# Minibinder mutations against a PadR-domain protein

The binder covered a mixed surface of helices, strands and loops on a PadR N-terminal domain-containing transcription regulator from a Candidatus Aminicenantes bacterium. All structures and binding effects described here were computed, and none was measured.

Target sequence: MRREMTYLSRIEEILLLAIWKLKENAYGIAIRRQVEKDTGISWLSEAIYAPLSRLKDKGYVTSIKAQRSTEKGGRPRIYYQLSPSGLGKLASLQKVNQSLWEGVPDLKKAAENG

Starting binder, 72 residues: PPSKELEEMVKEMKKLSEKIFESERDSDAKKYLKMFKEVFAEFKGKFPNSKNLVKYFEDLVKLLEKYVFDDL

Predicted complex (target, then binder):
């Protein structure tokens, strides 16, 4: 069976991976922290939330609100989960990435022979 | 147009957007969103020819509204 090839931006792929890694704890601040850990780059919140909104619009993630058991007026956390299509897309990209690197030698050693 | 005033307003709007995302209370998030919209309205009046920045902040207002009102 052949899967459809679709492209995600780099940040969209990083976000799906971050959500998967966080499991049931994938709320906005945690996602931002996971992305910073994975990339080594500090990100503005809009740089995280804008592509999250697009991934939700595309059906790759779903979200739920969970009240934090705080006083009235506290903001609920929004937790994200991969939808079945989001997980499938991530698995397809994992396979593509493995294929893209197949046969590529240790590039550090290749640069030395240069 | 003067680059210092433009840069200061851009910096203020970006600061307000971060305060919205960091807010733990609905009243704070809504207050900062109102302030953001007020600064953005003034920005559009002062710098109508900064088309790329105007579009960027128009899109950001839509994102912030989705975030504050639980549509995100």
């Amino acid at each position: 069976m052949r899967r459809e090839m679709t492209y995600l931006s780099r940040i969209e792929e990083i976000l799906l991976l971050a959500i998967w890694k966080l499991k049931e704890n994938a709320y906005g601040i945690a996602i931002r922290r996971q992305v910073e850990k994975d990339t080594g780059i500090s990100w503005l919140s809009e740089a995280i939330y804008a592509p999250l909104s697009r991934l939700k619009d595309k059906g790759y993630v779903t979200s739920i609100k969970a009240q934090r058991s705080t006083e009235k007026g506290g903001r609920p956390r929004i937790y994200y989960q991969l939808s079945p299509s989001g997980l499938g897309k991530l698995a397809s990209l994992q396979k593509v990435n493995q294929s893209l690197w197949e046969g590529v030698p240790d590039l550090k050693k290749a640069a030395e022979n240069g | 147009p003067p680059s210092k005033e433009l840069e200061e307003m851009v910096k203020e709007m970006k600061k307000l957007s971060e305060k919205i995302f960091e807010s733990e209370r609905d009243s704070d998030a809504k207050k900062y969103l109102k302030m953001f919209k007020e600064v953005f309205a003034e920005f559009k009046g002062k710098f109508p020819n900064s088309k790329n920045l105007v579009k960027y902040f128009e899109d950001l207002v839509k994102l912030l509204e989705k975030y504050v009102f639980d549509d995100l």

The binder's first helix lay against target Arg32, Ser45, Glu46 and Tyr49. Its second helix and the preceding loop met the target loop around Arg75, while its third helix and tail ran from target Glu46 past Ser53 to Lys65. This design was the initial lead.

## 1. Ser17Asp + Tyr56Phe

Ser17Asp + Tyr56Phe gave a predicted loss in affinity. Binder Ser17 had grazed target Glu46, and binder Tyr56 had hydrogen-bonded to it. The candidate could not be placed reliably, but adding a negative charge and removing a hydrogen-bond donor could each be unfavorable beside that carboxylate.

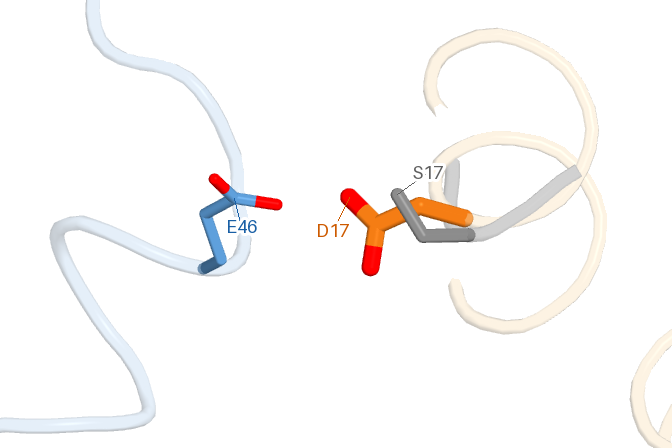
Ser17Asp near target Glu46, overlaid on the earlier pose, with the old side chain gray, the new one orange and target residues blue. These views use one predicted model apiece and draw its polar contacts as dashes; the description keeps to bonds found in a majority of the models.

## 2. Arg25Lys + Asp26Lys + Ala29Lys + Tyr67His

This candidate was predicted to bind less strongly than the current lead, and its position was uncertain. Binder Asp26 had formed a salt bridge with target Arg75, and binder Ala29 had rested against that arginine, so lysines there may have repelled it. Binder Arg25's hydrogen bond to the target Lys72 backbone and Tyr67's contact with target Tyr49 were also at stake.

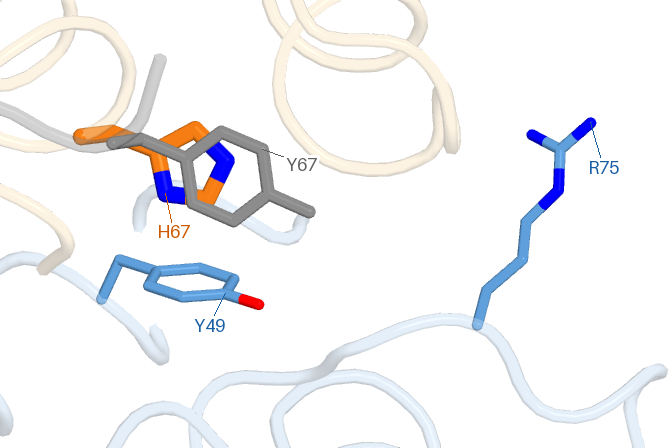
Tyr67His with target Tyr49 and Arg75.

## 3. Glu18Thr + Glu24Trp

The computed binding of Glu18Thr + Glu24Trp was far worse, and no dependable pose emerged. In the first helix, binder Glu18 had paired with target Arg32 and hydrogen-bonded to Ser45. In the following loop, binder Glu24 had paired with target Arg68. Neither neutral replacement could form a salt bridge, which may explain the drop.

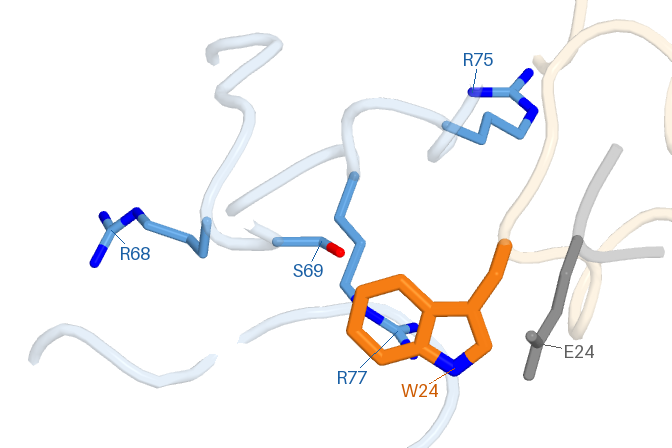
Glu24Trp with target Arg68, Ser69, Arg75 and Arg77.

## 4. Leu63Val + Asp70Glu

Leu63Val + Asp70Glu lowered the predicted affinity and left the binding mode unresolved. Both sites were in the third helix, where Leu63 had nestled against target Glu46, Tyr49 and Ala50, and Asp70 had paired with target Lys65 and Arg75. Valine may have been too short, or glutamate's extra length may have misplaced the charge.

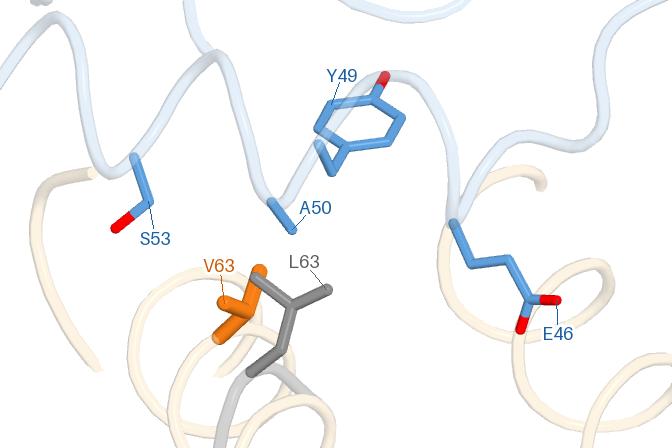
Leu63Val with target Glu46, Tyr49, Ala50 and Ser53.

## 5. Glu18Asp

Glu18Asp was expected to bind less strongly than the current lead. Aspartate kept the hydrogen bonds to target Ser45 but lost the salt bridge to Arg32, which binder Glu22 took up. The shorter side chain also put its charge close to target Glu46, suggesting that glutamate's reach mattered.

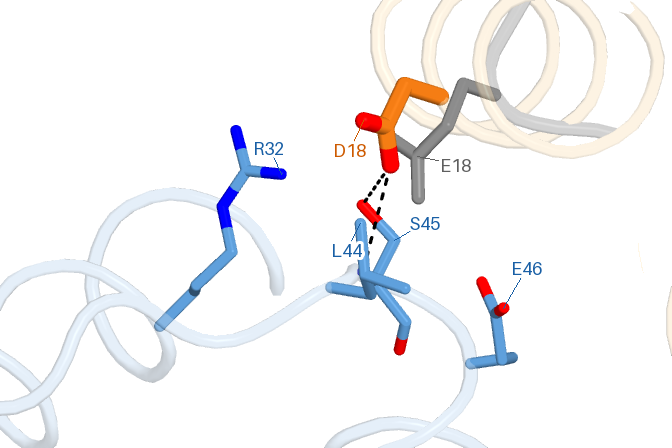
Glu18Asp with target Arg32, Leu44, Ser45 and Glu46.

## 6. Lys14Ile + Tyr67Phe

Predicted binding for Lys14Ile + Tyr67Phe was better, and it became the current lead. Binder Lys14, in the first helix, had lacked a steady partner, whereas isoleucine made hydrophobic contact with target Leu44. Binder Phe67 retained tyrosine's contact with target Tyr49 and its backbone hydrogen bond to Arg75.

In the tail, Asp71 gained contact with target Lys65, and the Leu72 backbone bonded to target Tyr80. The added hydrophobic contact was a plausible cause, although neither mutation was tested alone.

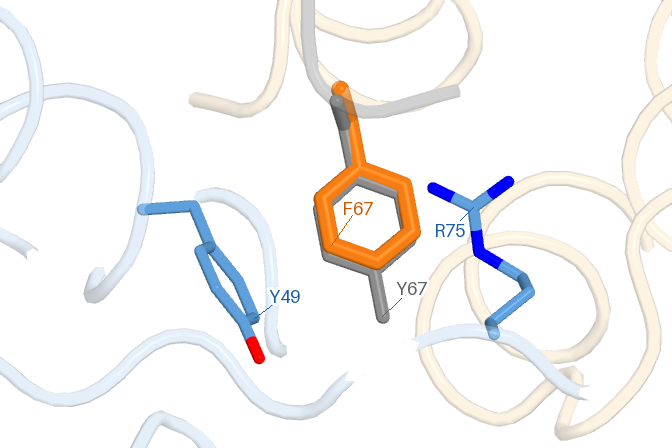
Tyr67Phe with target Tyr49 and Arg75.

## 7. Asp71Gly

Asp71Gly brought a computed gain in affinity and was carried forward. The tail aspartate had formed a salt bridge with target Lys65, while glycine only brushed target Lys56, Lys65 and Ile78. Binder Leu72 also lost its bond to target Tyr80. These contacts did not explain the gain, though glycine's flexibility may have eased strain.

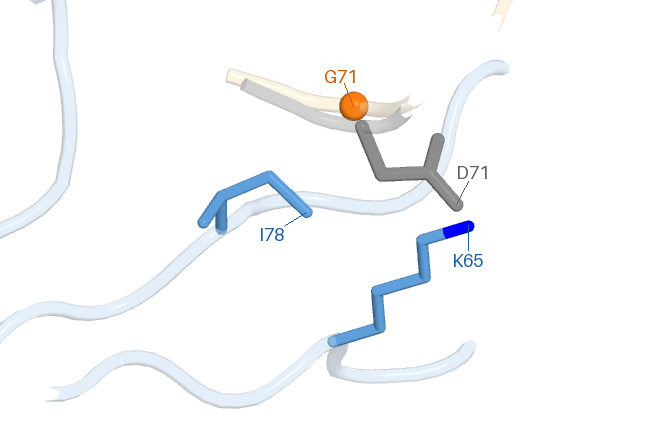
Asp71Gly with target Lys65 and Ile78.

## 8. Ile20Val + Tyr56Lys + Leu60Ser + Asp70Gln

This candidate was predicted to bind more strongly and became the current lead. Binder Tyr56 and Leu60, in the third helix, had both leaned on target Glu46. Ser60 now hydrogen-bonded to it, while the new Lys56 had no lasting contact.

Binder Gln70 made a backbone hydrogen bond to target Lys65, which Asp70 had by then only skimmed. Binder position 20 had no steady partner before or after. A hydroxyl plausibly suited Glu46 better than leucine did, but no single mutation could be credited.

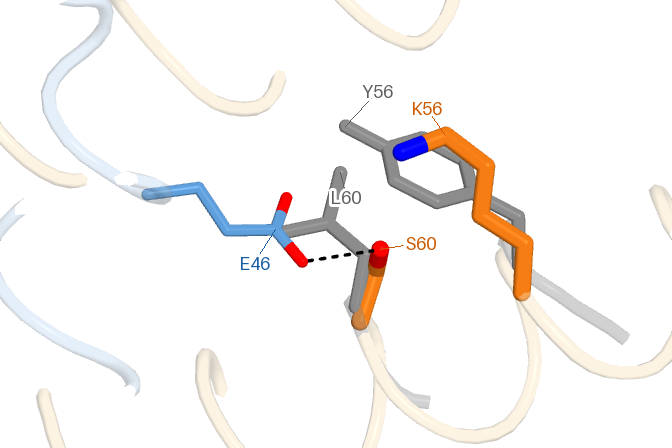
Leu60Ser and Tyr56Lys with target Glu46.

## 9. Ser23Asp + Arg25Asn + Lys66His + Leu72Asn

The modelled binding of this candidate was far worse, with no trustworthy placement. Binder Lys66 had bonded to target Ser53 and Asp57, and binder Leu72 had covered target Tyr49 and Ser53. In the binder loop, Arg25 had paired with target Glu71, and Ser23 had grazed target Arg75. Removing positive charges and a hydrophobic side chain together probably cost too much.

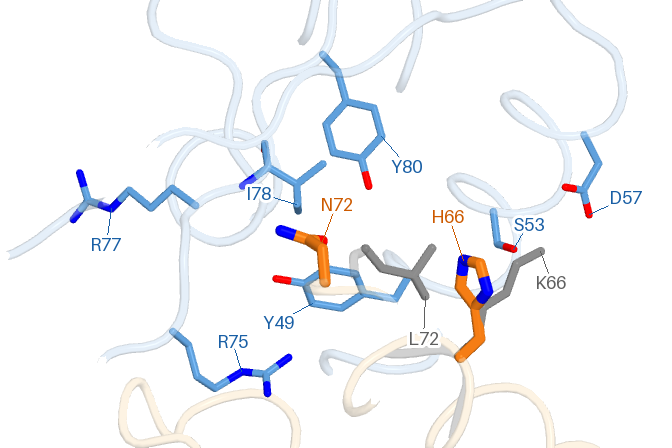
Leu72Asn and Lys66His overlaid on the earlier pose, with target residues including Tyr49, Ser53 and Asp57.

## 10. Leu63Ala

Leu63Ala caused a large predicted loss in affinity, and the complex could not be modelled with confidence. Alanine presumably left a gap where leucine had met target Glu46, Tyr49 and Ala50. This agreed with the earlier valine candidate, and here the position was tested alone.

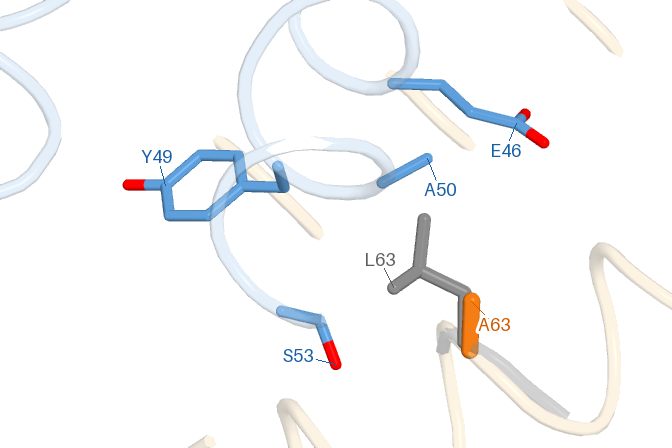
Leu63Ala overlaid on the earlier pose, with target Glu46, Tyr49, Ala50 and Ser53.

## 11. Arg25Tyr

Arg25Tyr was predicted to bind about as strongly as the current lead, which was retained. This loop residue traded a salt bridge with target Glu71 for contact with target Gly74. Either the two were of similar value or neither contributed much.

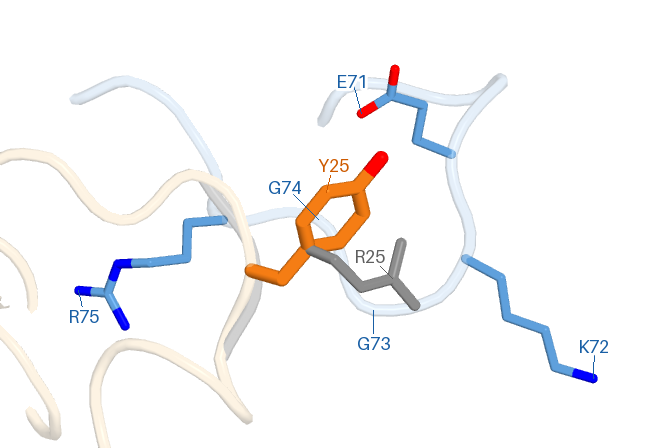
Arg25Tyr beside the target loop from Glu71 to Arg75.

## 12. Leu72Tyr

Computed binding for Leu72Tyr was far worse. The binder's last residue still touched target Ser53 but no longer lay against Tyr49, and binder Arg25 lost its salt bridge with target Glu71. The larger, rigid ring apparently could not settle where leucine had.

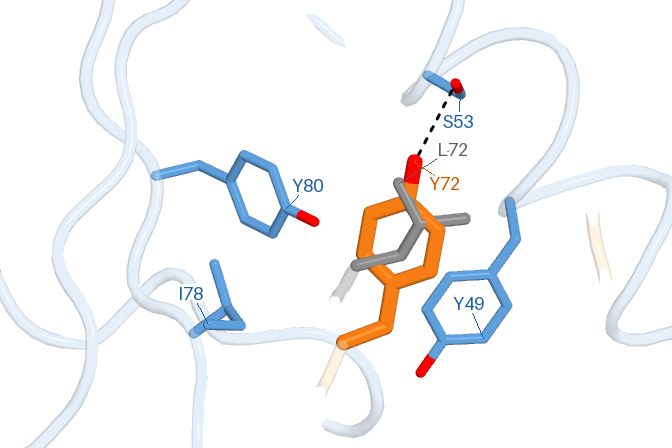
Leu72Tyr with target Tyr49, Ser53, Ile78 and Tyr80.

## 13. Glu18Asp + Gln70Glu

Glu18Asp + Gln70Glu reduced the predicted affinity. Binder Asp18 held on to target Ser45 but lost Leu44 and again ceded Arg32 to binder Glu22. Binder Glu70 kept the backbone bond to target Lys65.

Elsewhere, binder Leu72 regained its bond to target Tyr80, and Phe67 lost side-chain contact with target Arg75. Aspartate was the likelier cause, given its earlier result alone.

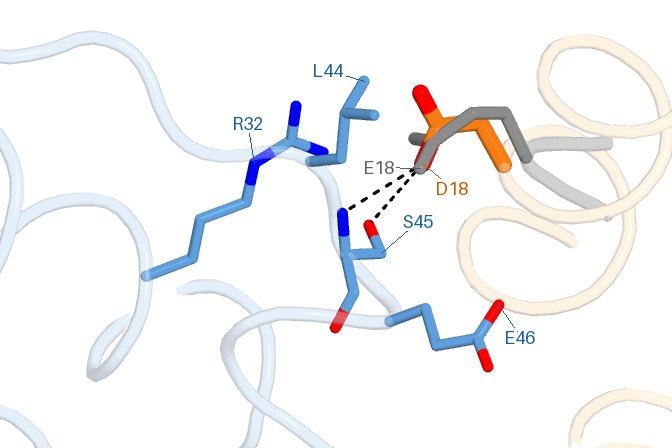
Glu18Asp with target Arg32, Leu44, Ser45 and Glu46.

## 14. Phe21Leu

Phe21Leu was expected to bind far less strongly than the current lead and had no reliable pose. The phenylalanine, in the first helix, had spanned target Ser45, Glu46 and Tyr49. Leucine is also hydrophobic, so the result suggested a need for the ring's broad, flat face.

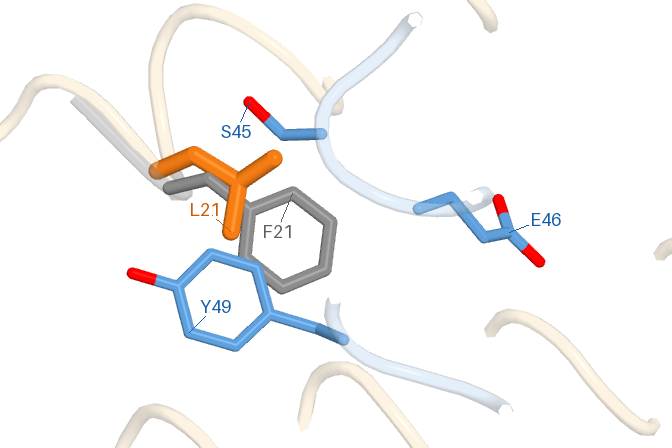
Phe21Leu overlaid on the earlier pose, with target Ser45, Glu46 and Tyr49.

## 15. Ile14Val + Glu18Gln + Glu24Met + Leu72Ile

This candidate's predicted binding was far worse. Binder Val14 still touched target Leu44, and Met24 kept the backbone bond to target Arg75. Binder Gln18 retained target Leu44 and Ser45, but the Arg32 salt bridge passed to binder Glu22.

Binder Ile72 made only glancing contact with target Tyr49, Ser53, Ile78 and Tyr80, and Phe67's ring slipped off target Arg75. Positions 18 and 72 were the likeliest causes, in keeping with their other replacements.

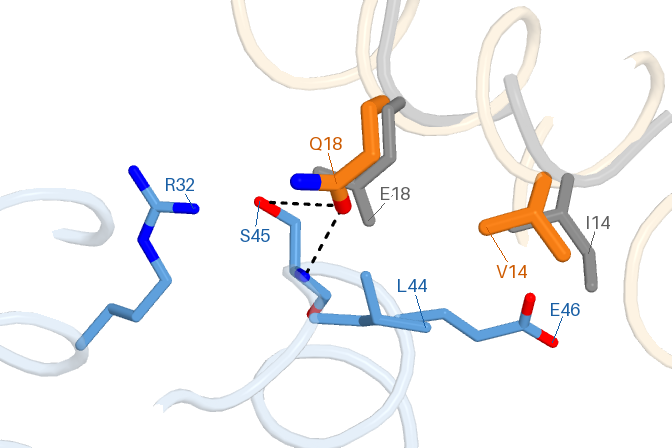
Glu18Gln and Ile14Val with target Arg32, Leu44, Ser45 and Glu46.

## 16. Phe67Leu

Phe67Leu produced a large computed loss in affinity. Leucine kept the backbone bond to target Arg75 but lost the ring's contacts with Tyr49 and Arg75. Binder Val68 also lost its bond to that arginine, and Leu72 left target Ser53. The ring probably helped seat this whole end of the binder.

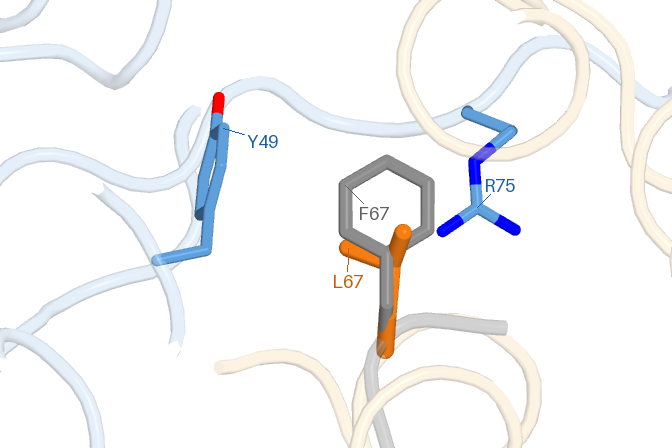
Phe67Leu with target Tyr49 and Arg75.

## What the predictions favored

Candidate 8 was the best overall, with a confidently modelled interface and far better predicted binding than the start. It carried Lys14Ile + Ile20Val + Tyr56Lys + Leu60Ser + Tyr67Phe + Asp70Gln + Asp71Gly.

Final binder: PPSKELEEMVKEMIKLSEKVFESERDSDAKKYLKMFKEVFAEFKGKFPNSKNLVKKFEDSVKLLEKFVFQGL

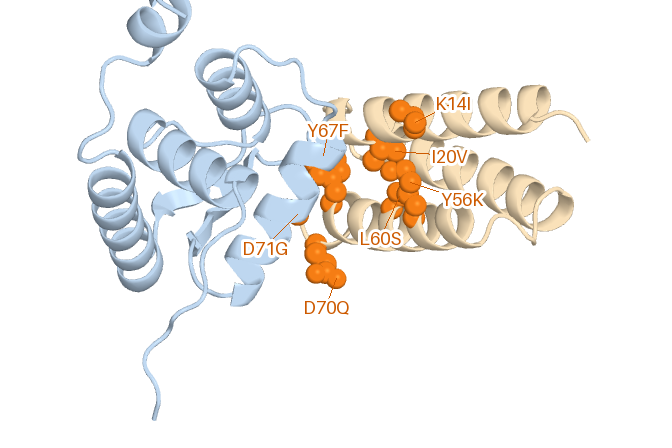
The final complex, with the target pale blue, the binder pale orange and side chains that differ from the start as orange spheres.

The predictions favored closely fitted hydrophobic side chains around target Tyr49: aromatic rings at binder positions 21 and 67, and leucines at 63 and 72. They also favored glutamate at 18, long and charged enough to engage both target Arg32 and Ser45, and glycine at 71. Binder position 25 tolerated tyrosine.

Support for binder Ile14 against target Leu44 and Ser60 against target Glu46 came only from combined mutations. So did the case for keeping binder Asp26 beside target Arg75 and Lys66 beside target Asp57.

The predictions argued against shrinking binder residues 18, 21, 63 or 67, or placing tyrosine at 72. More tentatively, they disfavored added negative charge near target Glu46 and positive charge near target Arg75.